# An antibody Fv against a Natronomonas DUF3006 family protein

Target sequence: MTLLSGSAVAADAGDTAVVDQVGEEYALIFVEEGGQQEGRLVETTELPEEGRHANAVLREVDGEWTYDEAETERRYEAAQSRFDELSEDL

Starting Fv: VH: QVQLQESGPGLVKPSQTLSLSCTVSGGSIPLSDFSLSWIRQYPGKGLEWIGYINPNGRPIYNPSLKSRITISQHTSENQFSLKLNSVTVADTAVYYCARQLLFYELSEDNNIWGQGTMVTVSS VL: QSVLTQPPSASGSPGQSVTISCTGTSSDIGEYGYISWYQHHPGKAPKLIISEVSSRLSGVPDRFSGSKSGNTASLTVSGLQAEDEAEYYCSSLARSGLLVFGGGTKLTVL

Modelled complex:
């Protein structure tokens, strides 16, 4: 068991997923497992409201998807930095 | 407006590896929002989806081709790549890269395809 | 071999209507209703014209319409014009999150 920042008790980490696209009834997410990604359609209502957008990072906790805001922001900032470097060359 | 352009050899011999690149230009769209498919069209036949990659993960491949495909993102080079191993005449096709809209969207700005590149596999 | 089945050709005279079918399995097409249609003129990139079964993309004339019944999607082109002569492809987002395509239909305007 690993304690996280803020002294939270670490739960067994479930899968991580990234939201690709969100429709009215279904969303496409990519579940990350062992260095692989697997596409999965899920009902939009199965997603936390905060994570119903492209590039939202989700964590599976007790059979439910939860929004990981910190990782979402971290990945966004990393991708934006790579894109900004590309745009400067233009 | 974002544009895509495929490039690669026009002719490849059987058993060799086909390598294609897809260059992104004119873009103000963050690559973190840029998911990309490779699609091919056989001569006189329909389209076949090869695989899909988003910026945050590893690619998803068409199961019929999975053992021969590698799709990669090269962000520093503003490119995506496709490698297809052990080609045969059956791999002769026009190859497209495309950002694909899967769900309802009224704007053409999110439906971006390259113009395609012809690859012939012949001995 | 394409996952979705389309007739290889279709034709009509100017002003008439033509319907192109697209059929697959329940897991490939029937369950989720995420059907798209592409128009492909030779020498140009394919263009998405219909998404989510029946929703036209911006700039697509309303004479293009889509529908689905069971495991069959249909594209209807009414009021045919010479410029509608093209190849038309259906695609679907399968249950596995994989994209599947039809073999294409060559539409001829007589």

The site on this DUF3006 protein lay mainly on strands, around target Asp20 to Phe30 and Leu41. HC and LC mark the binder's heavy and light chains, each numbered sequentially rather than by an antibody scheme. All structures and binding effects here were model predictions, and experiments might show otherwise.

At the start, HC Tyr52 hydrogen-bonded to target Asp20, HC Ile60 lay against target Phe30, and the backbones of HC Gln100 and HC Leu102 bonded to target Gln21. HC Phe103 covered a patch running from target Gln21 to Leu28 and including Leu41. LC Tyr32 and LC Tyr34 met target Leu41 and Tyr26, respectively.

## The heavy-chain loops

Predicted binding verdict for HC Pro59 to Thr, in CDR-H2: greatly improved. The proline had made no lasting contact, and the threonine only grazed target Phe30 and Gln37, while HC Leu102 gained contact with target Leu28. Such light contacts hardly explained the gain; releasing proline's backbone constraint may have let the loop settle better. This variant became the running best.

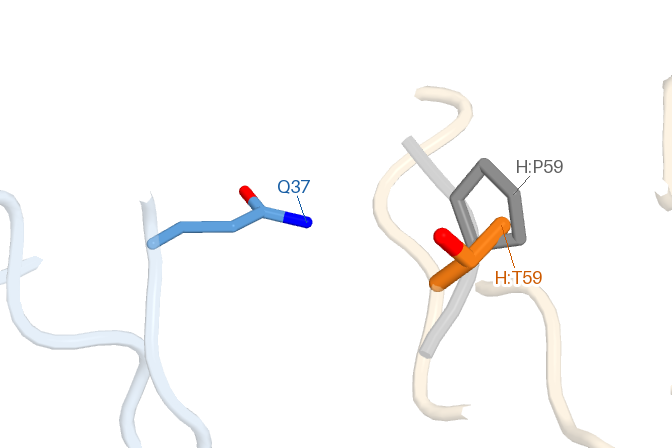
HC Pro59 to Thr near target Gln37, with the old binder laid onto the new pose, the old side chain gray, the new one orange and the target blue. These views use one predicted model apiece and draw its polar contacts as dashes; the text goes by what most predictions agree on, which may be fewer bonds.

With HC Ile60 to Asn, HC Leu101 to Gly and HC Phe103 to Leu, the computed interface was worse than that of the running best. HC Asn60 kept target Phe30 but lost Leu28. In CDR-H3, HC Gly101 gave up a faint touch on target Gln21, and HC Leu103 reached Leu28 but left Val22, Gly23, Tyr26 and Leu41. Hydrogen bonds from HC Tyr52 and HC Gln100 to target Gln21 also disappeared. No single change could be blamed, and all were dropped.

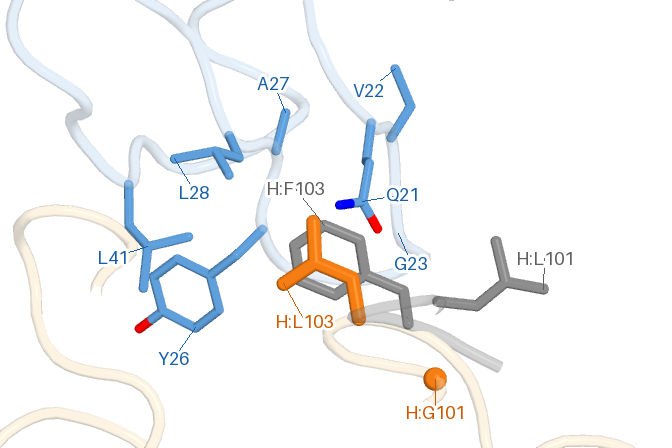
HC Phe103 to Leu and HC Leu101 to Gly beside target Gln21, Tyr26, Leu28 and Leu41.

In the modelled complex, the variant with HC Leu102 to Ser, HC Phe103 to Tyr and HC Tyr104 to Lys bound less favorably than the running best. The small serine lost the backbone bond to target Gln21 and the packing on Leu28. HC Tyr103 rested only on target Gln21 and Leu28, and HC Lys104 brushed Gly23 where tyrosine had brushed Val22. The more polar loop probably covered this nonpolar patch less well, and it was discarded.

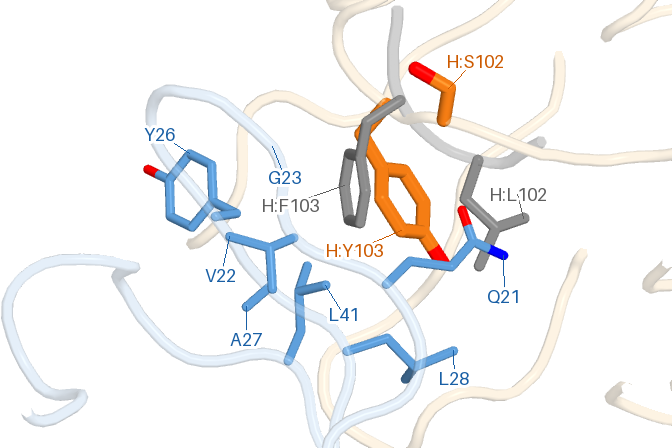
HC Phe103 to Tyr and HC Leu102 to Ser near target Gln21, Tyr26, Leu28 and Leu41.

Logged HC Leu101 to Tyr. Predicted affinity for the target: roughly maintained. Both side chains only skimmed target Gln21, so the ring apparently found nothing more to grip. The leucine stayed.

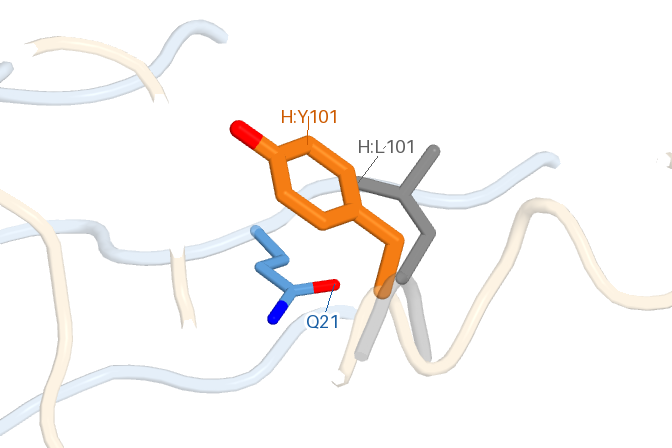
HC Leu101 to Tyr next to target Gln21.

Introduced together, HC Leu102 to Gly, HC Phe103 to Tyr and HC Tyr104 to Trp severely impaired predicted binding. The glycine lost its hold on target Gln21 and Leu28. HC Tyr103 made a backbone bond to target Gln21 but packed only on Leu28, while HC Trp104 settled against Gly23. HC Gln100 again lost its bond. Reduced packing and a more flexible loop may both have contributed, and the variant was set aside.

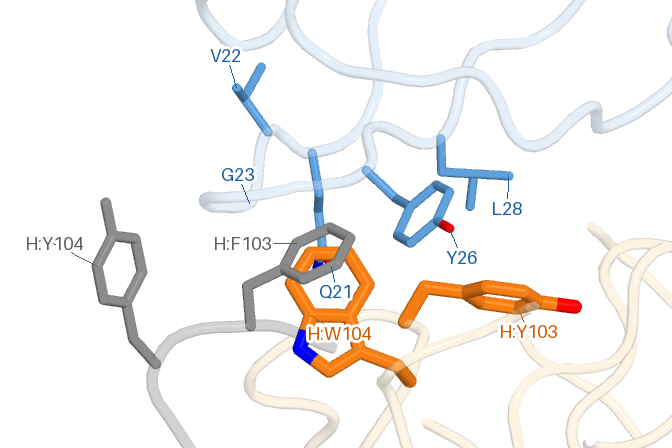
HC Phe103 to Tyr and HC Tyr104 to Trp near target Gln21, Gly23 and Leu28, with the old binder laid onto the new pose.

Assessed the HC Leu102 to Phe variant; computed verdict, beneficial. Like leucine, phenylalanine bonded through its backbone to target Gln21 and packed on Leu28, though packing on Gln21 lapsed. No new partner explained the gain, but the broader ring may have fitted target Leu28 better. HC Phe102 joined HC Thr59 in the running best.

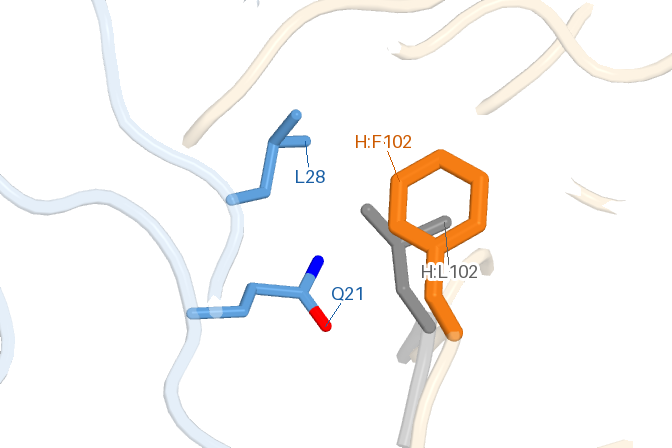
HC Leu102 to Phe beside target Gln21 and Leu28.

## CDR-H2, CDR-H3 and CDR-L3

Predicted binding verdict for HC Tyr52 to Leu, HC Leu101 to Ile and LC Ser96 to Glu: much worsened. HC Tyr52 had hydrogen-bonded to target Asp20 and Gln21; leucine, lacking a hydroxyl, made no stable contact. The other changed positions stayed peripheral, while HC Gln100 lost its bond and HC Phe102 left target Leu28. Removing the tyrosine was the likeliest cause, although it was not tested alone. None of the changes was kept.

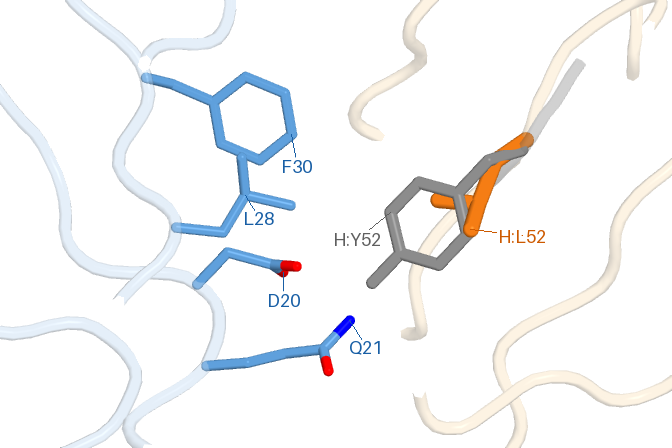
HC Tyr52 to Leu near target Asp20, Gln21, Leu28 and Phe30.

For LC Ser96 to Asn, the computed interface was about equal to that of the running best. Either small polar residue sat at the fringe of target Gly39 and Arg40, apparently contributing little. The running best was unchanged.

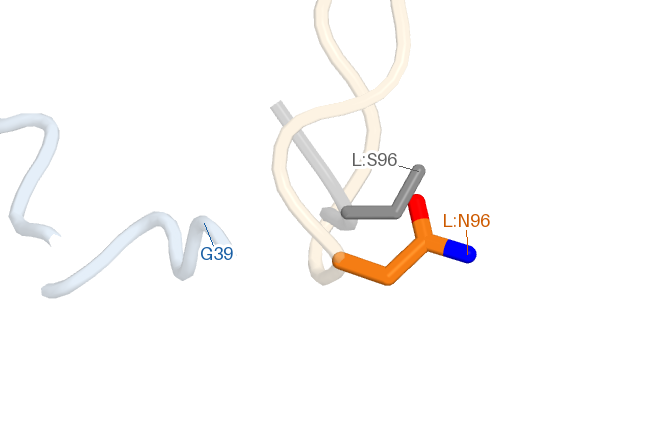
LC Ser96 to Asn near target Gly39.

In the modelled complex, the HC Leu101 to Thr variant bound about as favorably as the running best. Threonine grazed target Gln21 as leucine had, and HC Ile60 lost contact with target Gly39 at no evident cost. The position seemed tolerant, and leucine was retained.

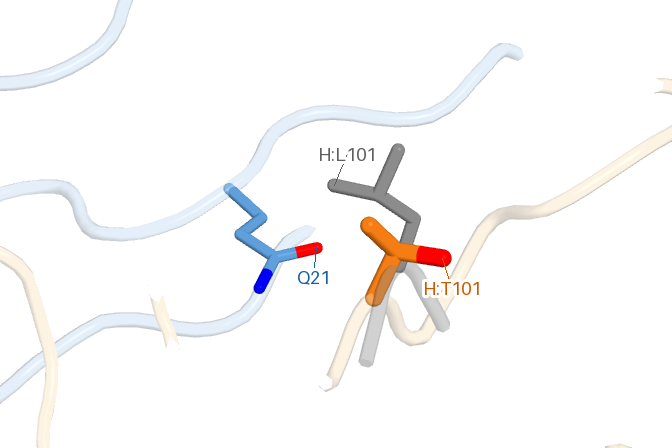
HC Leu101 to Thr next to target Gln21.

Logged HC Phe103 to Leu, on its own. Expected affinity: essentially maintained. Leucine kept target Gln21, Ala27 and Leu28 but gave up Val22, Gly23, Tyr26 and Leu41. A backbone bond to target Gln21 appeared at HC Leu103 as the one from HC Gln100 vanished, and the LC Glu31 backbone bonded to target Tyr26. These rearrangements may have offset the smaller footprint. The phenylalanine stayed.

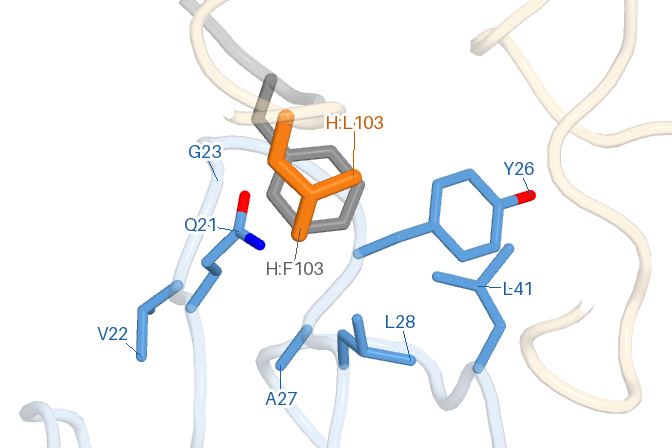
HC Phe103 to Leu against target Gln21, Tyr26, Ala27, Leu28 and Leu41.

When introduced into CDR-H2, HC Asn54 to Tyr sharply impaired predicted binding. Asparagine had hydrogen-bonded to target Asp20. Tyrosine packed on target Asp20, Leu28 and Phe30 but lost that bond, and the pose shifted, pulling HC Arg58 off target Phe30 and HC Ile60 off Leu28 and Gly39. The ring was probably too bulky for a spot suited to a compact hydrogen-bond donor, and the change was dropped.

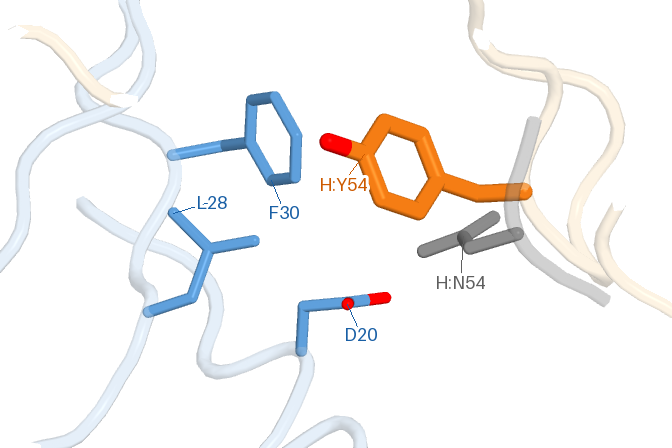
HC Asn54 to Tyr beside target Asp20, Leu28 and Phe30.

## The light-chain loops and CDR-H1

Assessed the variant with LC Tyr32 to Ile, LC Ala94 to Leu and LC Ser96 to Asn; computed verdict, beneficial. In CDR-L1, isoleucine traded packing on target Tyr26 and Leu41 for a slight touch on Tyr26. In CDR-L3, LC Leu94 and LC Asn96 remained marginal, near target Leu41 and Gly39/Arg40, respectively. The contacts did not account for the gain, and no single change could be credited. All three entered the running best.

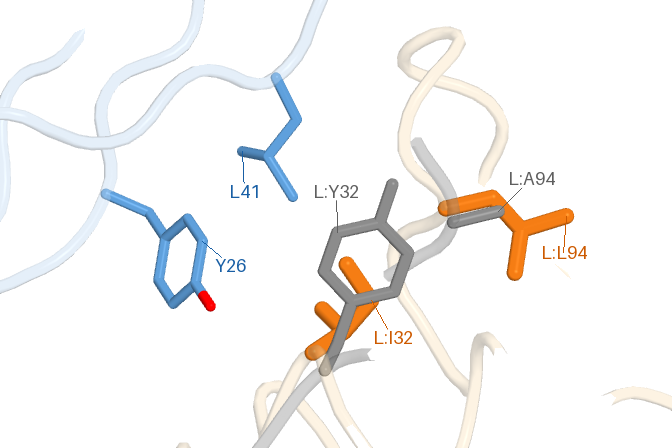
LC Tyr32 to Ile and LC Ala94 to Leu near target Tyr26 and Leu41.

Predicted binding verdict for LC Ile32 to Phe: steady. The ring restored packing on target Tyr26 and Leu41, which suggested that this contact added little overall. Isoleucine was kept.

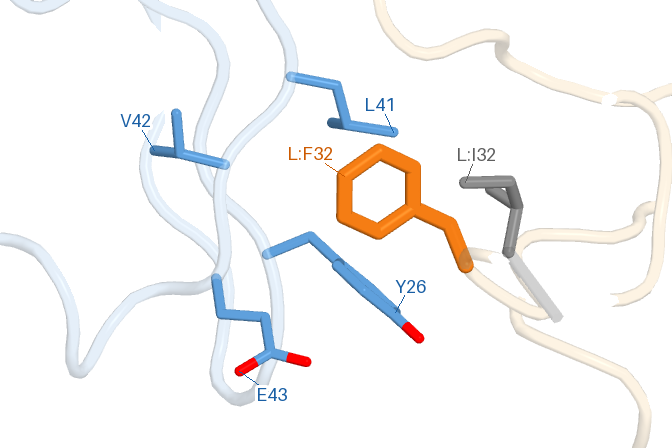
LC Ile32 to Phe beside target Tyr26, Leu41, Val42 and Glu43.

With HC Pro30 to Ser, HC Phe103 to Leu and LC Ile32 to Tyr, the computed interface was worse than that of the running best. HC position 30, in CDR-H1, stayed clear of the target. LC Tyr32 packed on target Tyr26 and Leu41 and bonded to the Leu41 backbone. However, HC Leu103 lost target Val22, Gly23 and Tyr26, and HC Phe102 lost Leu28. Since HC Leu103 alone had been tolerated earlier, the cost may have come from the combination or the altered light chain. The variant was discarded.

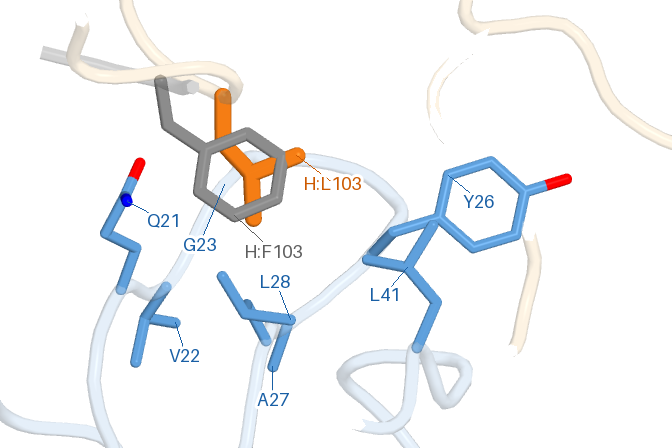
HC Phe103 to Leu among target Gln21, Val22, Tyr26, Leu28 and Leu41.

In the modelled complex, the HC Pro30 to Arg variant bound about as favorably as the running best. Neither residue held a lasting target contact, so the added charge apparently had no partner. The proline stayed.

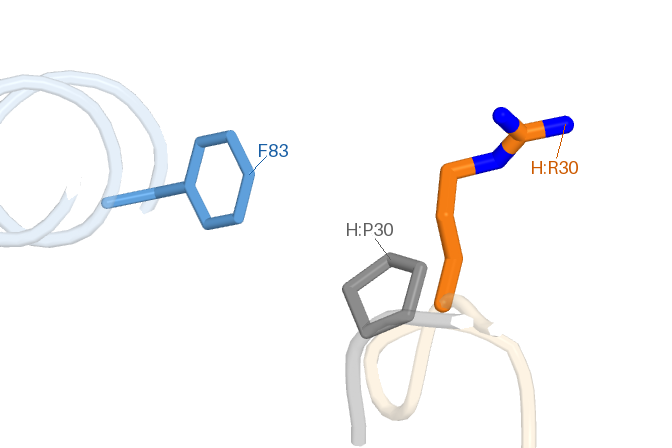
HC Pro30 to Arg, shown with target Phe83.

## The overall best

The best design carried HC Thr59, HC Phe102, LC Ile32, LC Leu94 and LC Asn96. It was predicted to bind far better than the start, with a confidently modelled interface.

Final Fv: VH: QVQLQESGPGLVKPSQTLSLSCTVSGGSIPLSDFSLSWIRQYPGKGLEWIGYINPNGRTIYNPSLKSRITISQHTSENQFSLKLNSVTVADTAVYYCARQLFFYELSEDNNIWGQGTMVTVSS VL: QSVLTQPPSASGSPGQSVTISCTGTSSDIGEIGYISWYQHHPGKAPKLIISEVSSRLSGVPDRFSGSKSGNTASLTVSGLQAEDEAEYYCSSLLRNGLLVFGGGTKLTVL

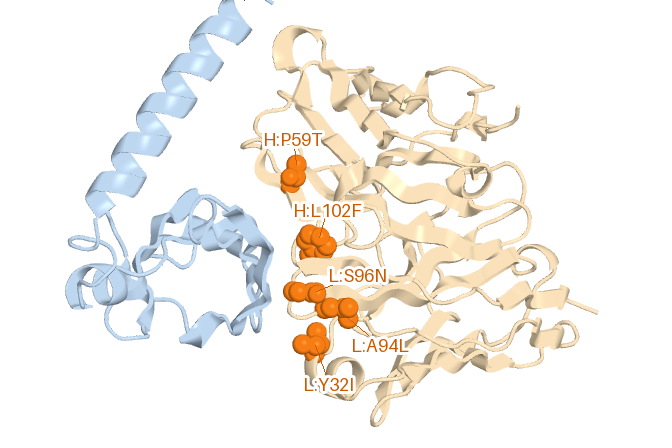
The whole final complex, with the target pale blue, the binder pale orange and side chains that differ from the start as orange spheres.

## What the target wants

The predictions favored hydrogen bonds to target Asp20 and Gln21, supplied by HC Tyr52, a compact HC Asn54 and the CDR-H3 backbone. Beside these, they favored nonpolar cover for target Leu28, Phe30 and the patch reaching Leu41, from HC Ile60, HC Phe102 and HC Phe103, though leucine alone could replace the last. Threonine was preferred over proline at HC position 59. The final model also held a salt bridge from HC Arg58 to target Glu32, despite nearby target Arg75, and a backbone bond between LC Arg95 and target Leu41; neither binder residue was varied.

HC positions 30 and 101 and LC positions 32 and 96 tolerated the single changes tried. The predictions argued against a bulky ring at HC position 54 and, from combined changes only, against losing HC Tyr52, making HC position 60 polar, or pairing a tiny residue at HC position 102 with HC Tyr103.